The target is a RelE/StbE replicon stabilization toxin from the PVC group.

Target sequence, possibly a single domain: MIKKYNIEIKRSAEKEIKKLNKSELKRVLKKIDDLSTNPKGHDSIKLSNKNEYRVRVGKYRILYEILDQTFTIVVVKVGHRKNVYDF

Starting nanobody, numbered sequentially along the chain: QVQLQESGGGLVQAGGSLRLSCAASGYTKGIRVMGWYRQAPGKEREFVAAIYQNLYDEYADSVKGRFTISRDNAKNTVYLQMNSLKPEDTAVYYCAAFVGFTLSDAYWGQGTQVTVSS

The two are predicted to dock like this:
Amino acid sequence: MIKKYNIEIKRSAEKEIKKLNKSELKRVLKKIDDLSTNPKGHDSIKLSNKNEYRVRVGKYRILYEILDQTFTIVVVKVGHRKNVYDF
Amino acid sequence: QVQLQESGGGLVQAGGSLRLSCAASGYTKGIRVMGWYRQAPGKEREFVAAIYQNLYDEYADSVKGRFTISRDNAKNTVYLQMNSLKPEDTAVYYCAAFVGFTLSDAYWGQGTQVTVSS
Repeated sequence: MIKKYNIEIKRSAEKEIKKLNKSELKRVLKKIDDLSTNPKGHDSIKLSNKNEYRVRVGKYRILYEILDQTFTIVVVKVGHRKNVYDF
Repeated sequence: QVQLQESGGGLVQAGGSLRLSCAASGYTKGIRVMGWYRQAPGKEREFVAAIYQNLYDEYADSVKGRFTISRDNAKNTVYLQMNSLKPEDTAVYYCAAFVGFTLSDAYWGQGTQVTVSS
């Protein structure tokens, strides 16, 4: 049985997602959902200075944390690829 | 298991309004999409509206501008505000809940009748 992670989206990330147009928003949300069954796929990059991961969706990057004890993914930031690295 | 209970259906005159509600109970933690479908007699069930948490909504073309979907995540309840109702909106309205965007894992309510008289 494949483990399925719960998805939590921080309020700051929700605000970023709401700014996307509908097609981009749908693509980003679908990628977030896919993380629930594949949180560390080949397109995921672990950030060396933090317990965070990053994936790409078109022009955008999704930063998330994986909380293995509670089987929870916390989406921390969604933004244009060149802005996500600045936080 | 998730149980869905619709309410708010009934008989209304053309041009009138109704507000449907659907409460989800049971193991709801994985449900991110809730929505509404409808089925008129002799027709296939058709999409009406859906909402991903409270971030993203979609509507069938036939109801855009007249219907509004909203969701109270704390209550696991979705609402469909139906304005400017037409006889063509007459159908059984079904609440649906999905784990993500995958329709094959959907939960369905038993439906609530909406009848719009001319």

All structures and binding effects here come from computation, not from experiment.

## Step 1: CDR1 and CDR2

What do Y27L, R32L, Y52R and Q53R do to the starting design, the first baseline?

Result: The variant is inferior by the score and has no reliable pose. In the baseline, binder Arg32 lies against target Ile7 and forms a salt bridge with Asp33, while binder Tyr52 rests on target Leu29. Leucine cannot form that bridge, and the new arginines may suit a lysine-rich surface poorly, but no single substitution can be blamed.

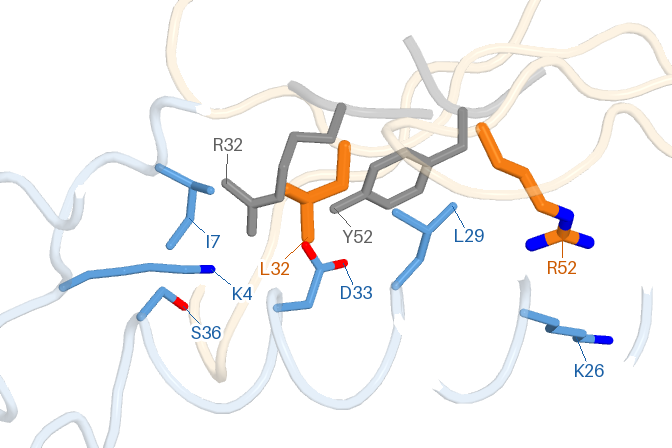
Y52R and R32L overlaid on the baseline pose, with old side chains gray, new ones orange, and target residues, including Ile7, Leu29 and Asp33, blue. Dashes in these pictures mark polar contacts in a single prediction; the discussion ignores those that don't recur across predictions.

## Step 2: Position 52

Does Y52F, which removes a hydroxyl in CDR2, make a difference?

Result: The score is about level. Phenylalanine keeps the ring that meets target Leu29, suggesting that the hydroxyl matters little here, though the variant's pose is uncertain. The baseline stays.

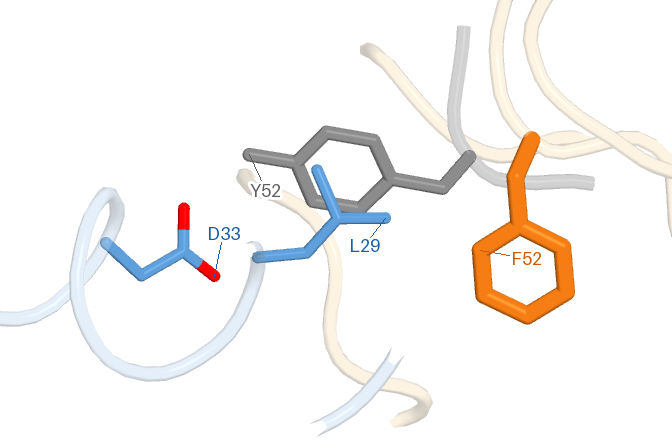
Y52F with target Leu29 and Asp33.

## Step 3: Position 55

How does L55H in CDR2 fare?

Result: It is predicted to impair binding. Binder Leu55 lies against Glu14 and Lys18 on a target helix. A polar ring may fit their carbon stems less well, but no dependable pose confirms this.

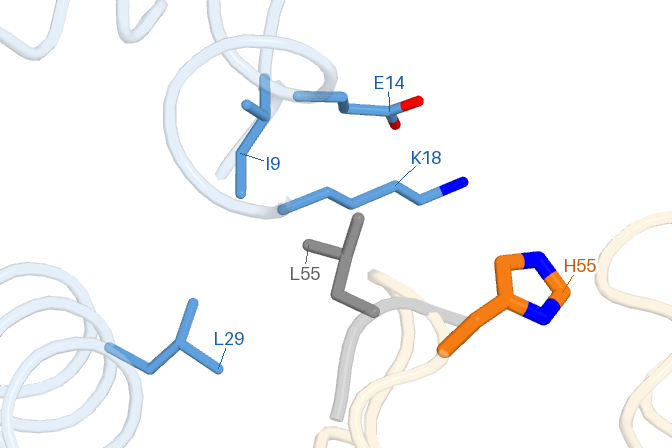
L55H overlaid on the baseline pose near target Glu14 and Lys18.

## Step 4: All three loops

What follows from Y27R, Y52W, Y56N and F101W?

Result: This combination is inferior by the score, and its placement is unclear. Asparagine removes the binder's Tyr56 ring from target Lys22, Leu25, Lys26 and Leu29. The tryptophans add bulk where binder Tyr52 and Phe101 meet target Leu29, so lost packing and crowding are both plausible.

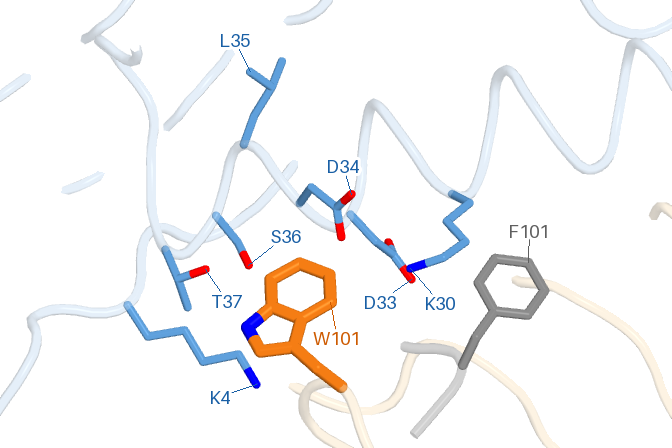
F101W overlaid on the baseline pose near target Lys30, Asp33 and Ser36.

## Step 5: Position 56

What happens with Y56L alone?

Result: Predicted binding is impaired, with no trustworthy pose. Binder Tyr56 spreads across the target helix from Lys22 to Leu29. Leucine is hydrophobic but neither flat nor polar, so greasiness alone seems insufficient here.

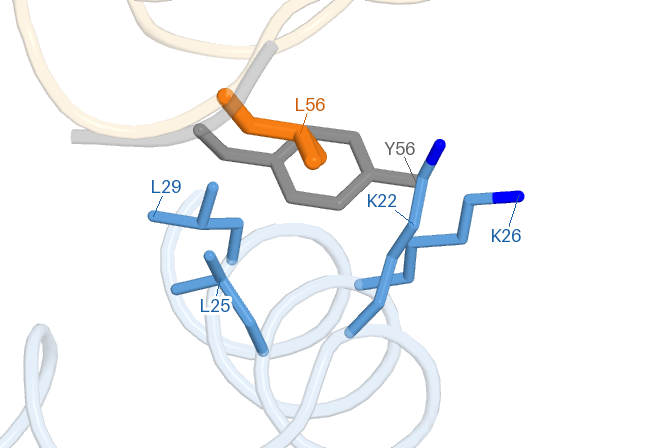
Y56L with target Lys22, Leu25, Lys26 and Leu29.

## Step 6: Position 32

What is the effect of R32I in CDR1?

Result: By the score it is inferior, and the pose is unresolved. Isoleucine might still touch target Ile7 but cannot pair with Asp33. This suggests that the charge of binder Arg32 matters, as may its reach.

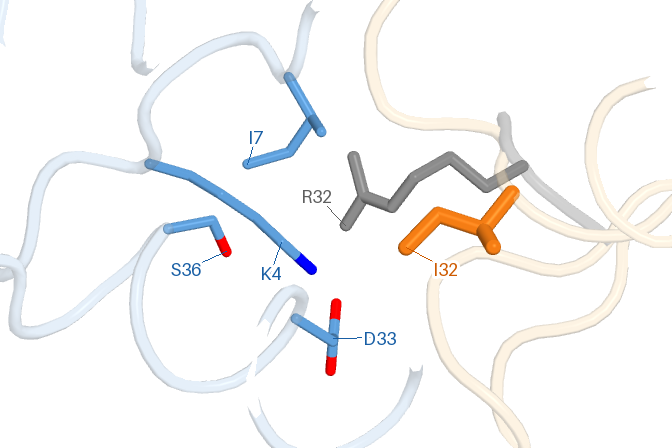
R32I with target Ile7 and Asp33.

## Step 7: Position 57

How does D57E, a longer acid in CDR2, compare?

Result: The substitution is predicted to impair binding. Binder Asp57 holds target Lys22 through a salt bridge and a backbone hydrogen bond. An extra methylene may misplace the charge, although the variant cannot be positioned with confidence.

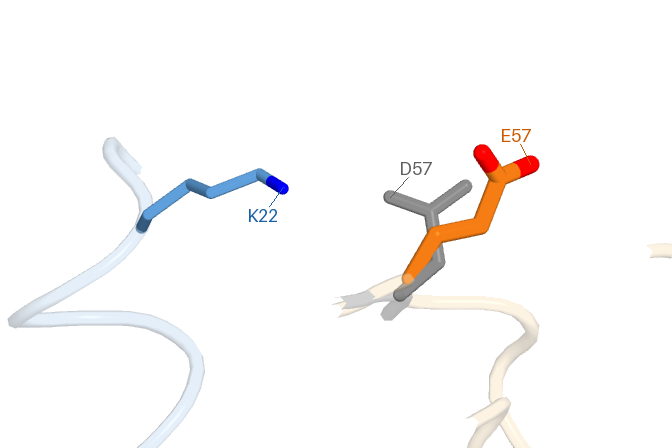
D57E overlaid on the baseline pose beside target Lys22.

## Step 8: Positions 29, 55, 100 and 103

What do K29R, L55I, G100T and L103M do together?

Result: They are predicted to improve binding greatly, and all are carried into the new baseline. Binder Ile55 keeps the contact with target Glu14 and trades Lys18 for Ile17 and Leu25, a hydrophobic patch that suits it. Binder Arg29 only grazes target Glu8, Thr100 only grazes target Asp33, and Met103 makes no lasting contact.

Elsewhere, binder Tyr27 and Tyr56 gain hydrogen bonds to target Asn6 and Lys22 respectively. Binder Thr102 settles against target Lys30, while binder Tyr52 leaves target Leu29. The gain belongs to the group as a whole.

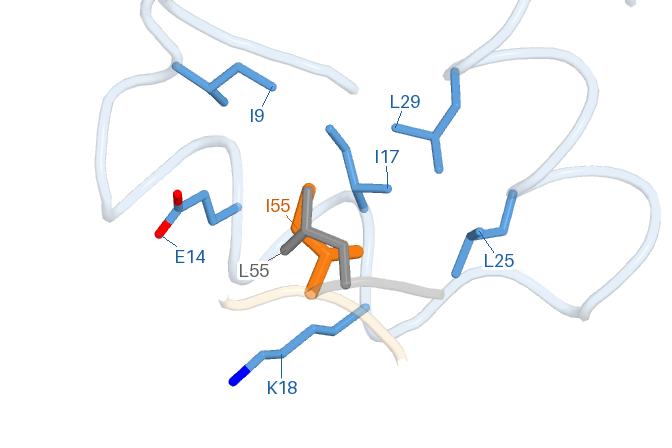
L55I with target Glu14, Ile17, Lys18 and Leu25.

## Step 9: Position 29

What does reversing one substitution, with R29K, reveal?

Result: Predicted binding is essentially unchanged. Binder Lys29 brushes target Asn6 where arginine brushed Glu8, so arginine is unlikely to explain the previous gain by itself. The baseline keeps Arg29.

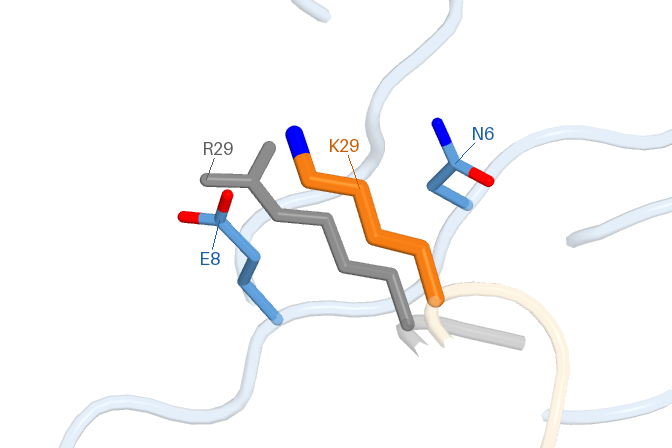
R29K with target Asn6 and Glu8.

## Step 10: Across CDR2

How do Q53N, I55W, Y56K and E58Y fare?

Result: The variant is far inferior by the score and lacks a credible pose. Tyrosine cannot keep the salt bridge from binder Glu58 to target Lys26, and binder Lys56 would bring positive charge near target Lys22 and Lys26. Tryptophan may also overfill the space held by binder Ile55. Any of these could contribute.

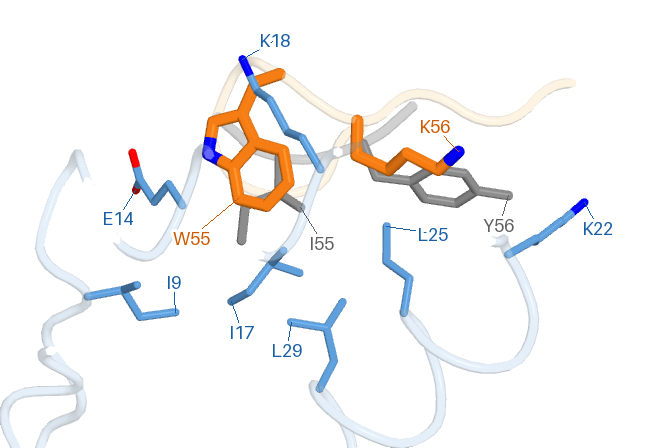
I55W and Y56K overlaid on the baseline pose near target Ile17, Lys22 and Leu25.

## Step 11: Positions 27, 54, 56 and 101

What comes of Y27L, N54K, Y56W and F101V?

Result: Predicted binding is severely impaired. Binder Leu27 loses the hydrogen bond to target Asn6, and binder Trp56 loses the one to target Lys22. In CDR3, Phe101 reached target Ile9, Leu29 and Asp33, whereas the smaller valine meets Lys30 and Asp33. Backbone hydrogen bonds from binder positions 101 and 102 to target Asp33 also disappear.

Binder Lys54 gains a backbone hydrogen bond to target Lys18, and binder Tyr52 returns to target Leu29, but these apparently do not compensate.

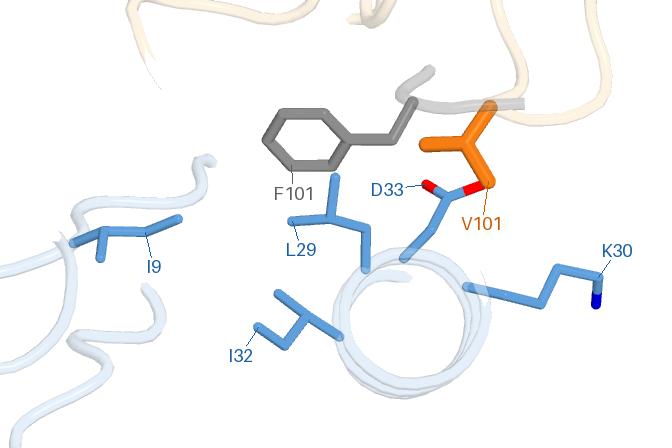
F101V with target Ile9, Leu29, Lys30 and Asp33.

## Step 12: A different ring at 56

How does Y56H compare with the baseline?

Result: It is superior by the score and becomes the baseline. Binder His56 keeps the contact with target Leu25 but gives up those with Lys22 and Lys26, while binder Tyr52 now lies against target Lys26. A compact polar ring may leave its neighbor more room while keeping a flat face that leucine lacked. The contacts alone do not fully explain the gain.

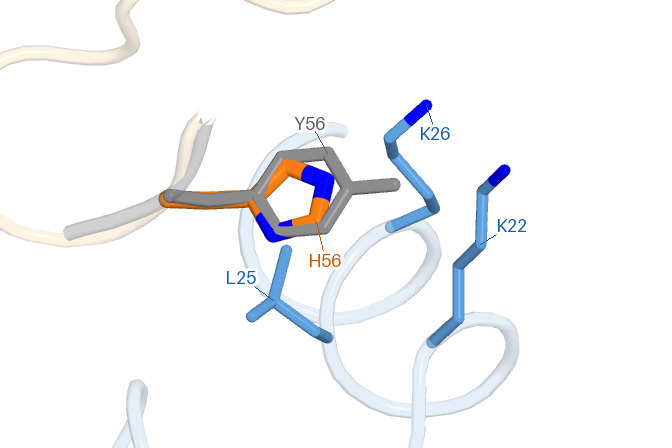
Y56H with target Lys22, Leu25 and Lys26.

## Step 13: Positions 27, 54, 55 and 101

What is the effect of Y27P, N54E, I55L and F101D?

Result: The set is predicted to impair binding greatly, and no firm pose emerges. Proline cannot supply binder Tyr27's hydrogen bond to target Asn6. Binder Asp101 would put an acid beside target Asp33 and the hydrophobic Ile9 and Leu29. That mismatch is a likely contributor, though it is not tested separately.

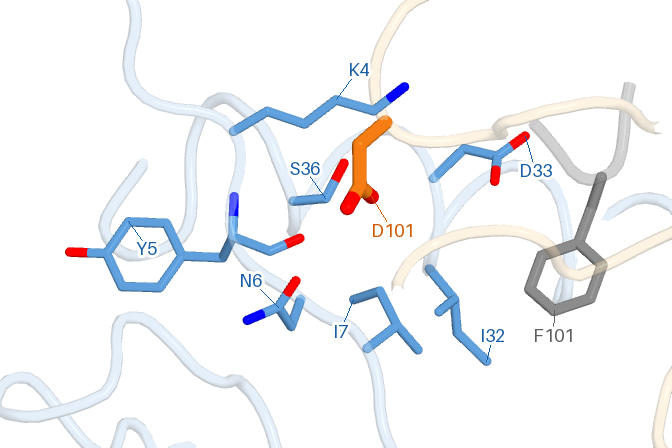
F101D overlaid on the baseline pose near target Ile7, Ile32 and Asp33.

## Step 14: Position 101

What does F101K do by itself?

Result: It is far inferior by the score, with an uncertain pose. Lysine could in principle pair with target Asp33, but it removes the ring covering target Ile9 and Leu29. Hydrophobic coverage appears to matter more here than complementary charge.

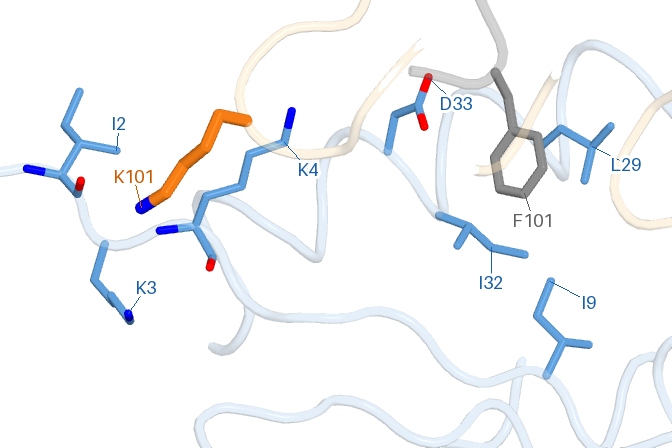
F101K overlaid on the baseline pose near target Ile9, Leu29 and Asp33.

## Step 15: Positions 27, 52, 54 and 99

How do Y27F, Y52F, N54S and V99N work together?

Result: Predicted binding is strongly impaired. Without their hydroxyls, binder positions 27 and 52 lose hydrogen bonds to target Asn6 and Lys26 respectively. The pose moves, separating binder Ile55 from target Leu25 and binder Glu58 from target Lys26. Binder Ser54 does gain hydrogen bonds to target Glu14 and Lys18, while binder Asn99 merely skims target Lys4.

Y52F was neutral in step 2, before that tyrosine bonded to target Lys26. Its cost may depend on context, but this group cannot settle the point.

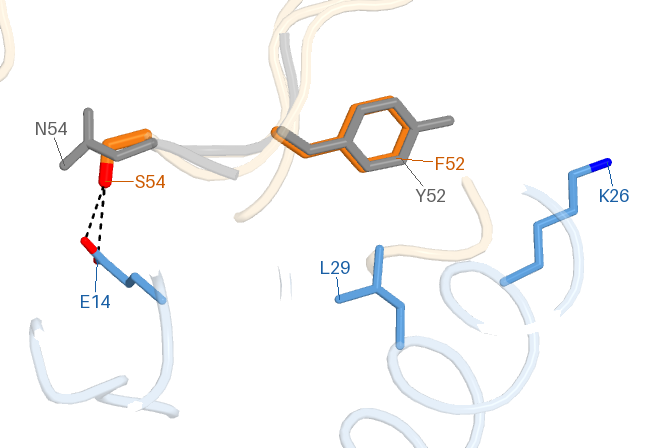
Y52F and N54S with target Glu14, Lys26 and Leu29.

## Step 16: Positions 29, 53, 56 and 98

What happens with R29K, Q53G, H56Y and F98H?

Result: By the score, this variant is far inferior. In the current baseline, binder Arg29 lies against target Asn6, forms a salt bridge with Glu8 and hydrogen-bonds to Thr72. Lysine keeps none of this, so the swap may matter more than in step 9.

Binder Tyr56 still meets target Leu25, but binder Tyr52 no longer rests on target Lys26, consistent with the reading of step 12. Binder Gly53 loses glutamine's faint contacts and may loosen the loop, while position 98 has no steady contact either way.

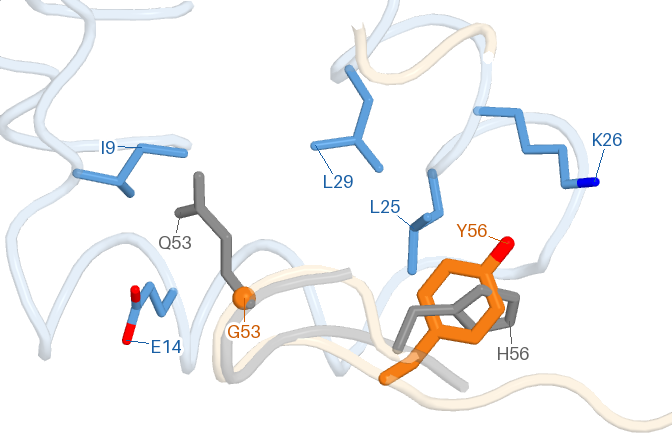
H56Y and Q53G with target Ile9, Glu14, Leu25 and Lys26.

## What the target wants

The best design comes from step 12 and carries K29R, L55I, Y56H, G100T and L103M. It is far superior to the start by the score, and its interface is predicted with confidence.

Final sequence: QVQLQESGGGLVQAGGSLRLSCAASGYTRGIRVMGWYRQAPGKEREFVAAIYQNIHDEYADSVKGRFTISRDNAKNTVYLQMNSLKPEDTAVYYCAAFVTFTMSDAYWGQGTQVTVSS

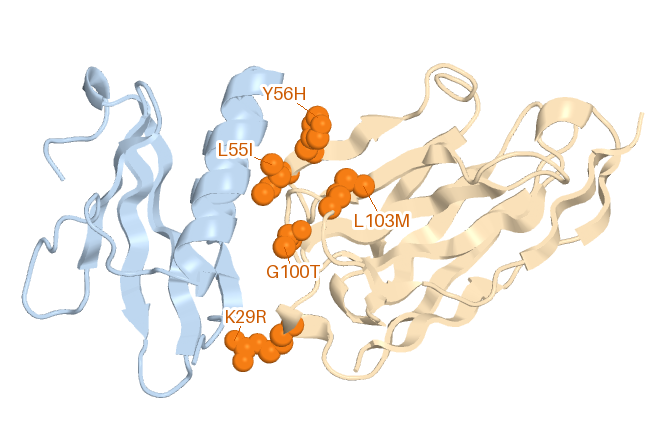
The final complex, with the target pale blue, the binder pale orange and side chains that differ from the start as orange spheres.

The predictions favor a hydrophobic center. Binder Phe101 covers target Ile9 and Leu29, binder Ile55 meets target Ile17 and Leu25, and the compact ring of binder His56 also rests on target Leu25.

Around that center, they favor matched polar groups. Binder Arg32 pairs with target Asp33 and hydrogen-bonds to Ser36, and binder Glu58 pairs with target Lys22 and Lys26. Binder Tyr27 and Tyr52 offer hydroxyls to target Asn6 and Lys26, and binder Arg29 reaches target Glu8. The CDR3 backbone at 101 and 102 bonds to target Asp33.

On the evidence of single substitutions, the predictions disfavor lysine at binder position 101, isoleucine at 32, histidine at 55, leucine at 56 and glutamate at 57. Grouped substitutions suggest, less firmly, avoiding tryptophans at the center, positive charge facing the target's lysines and loss of the hydroxyls at 27 and 52.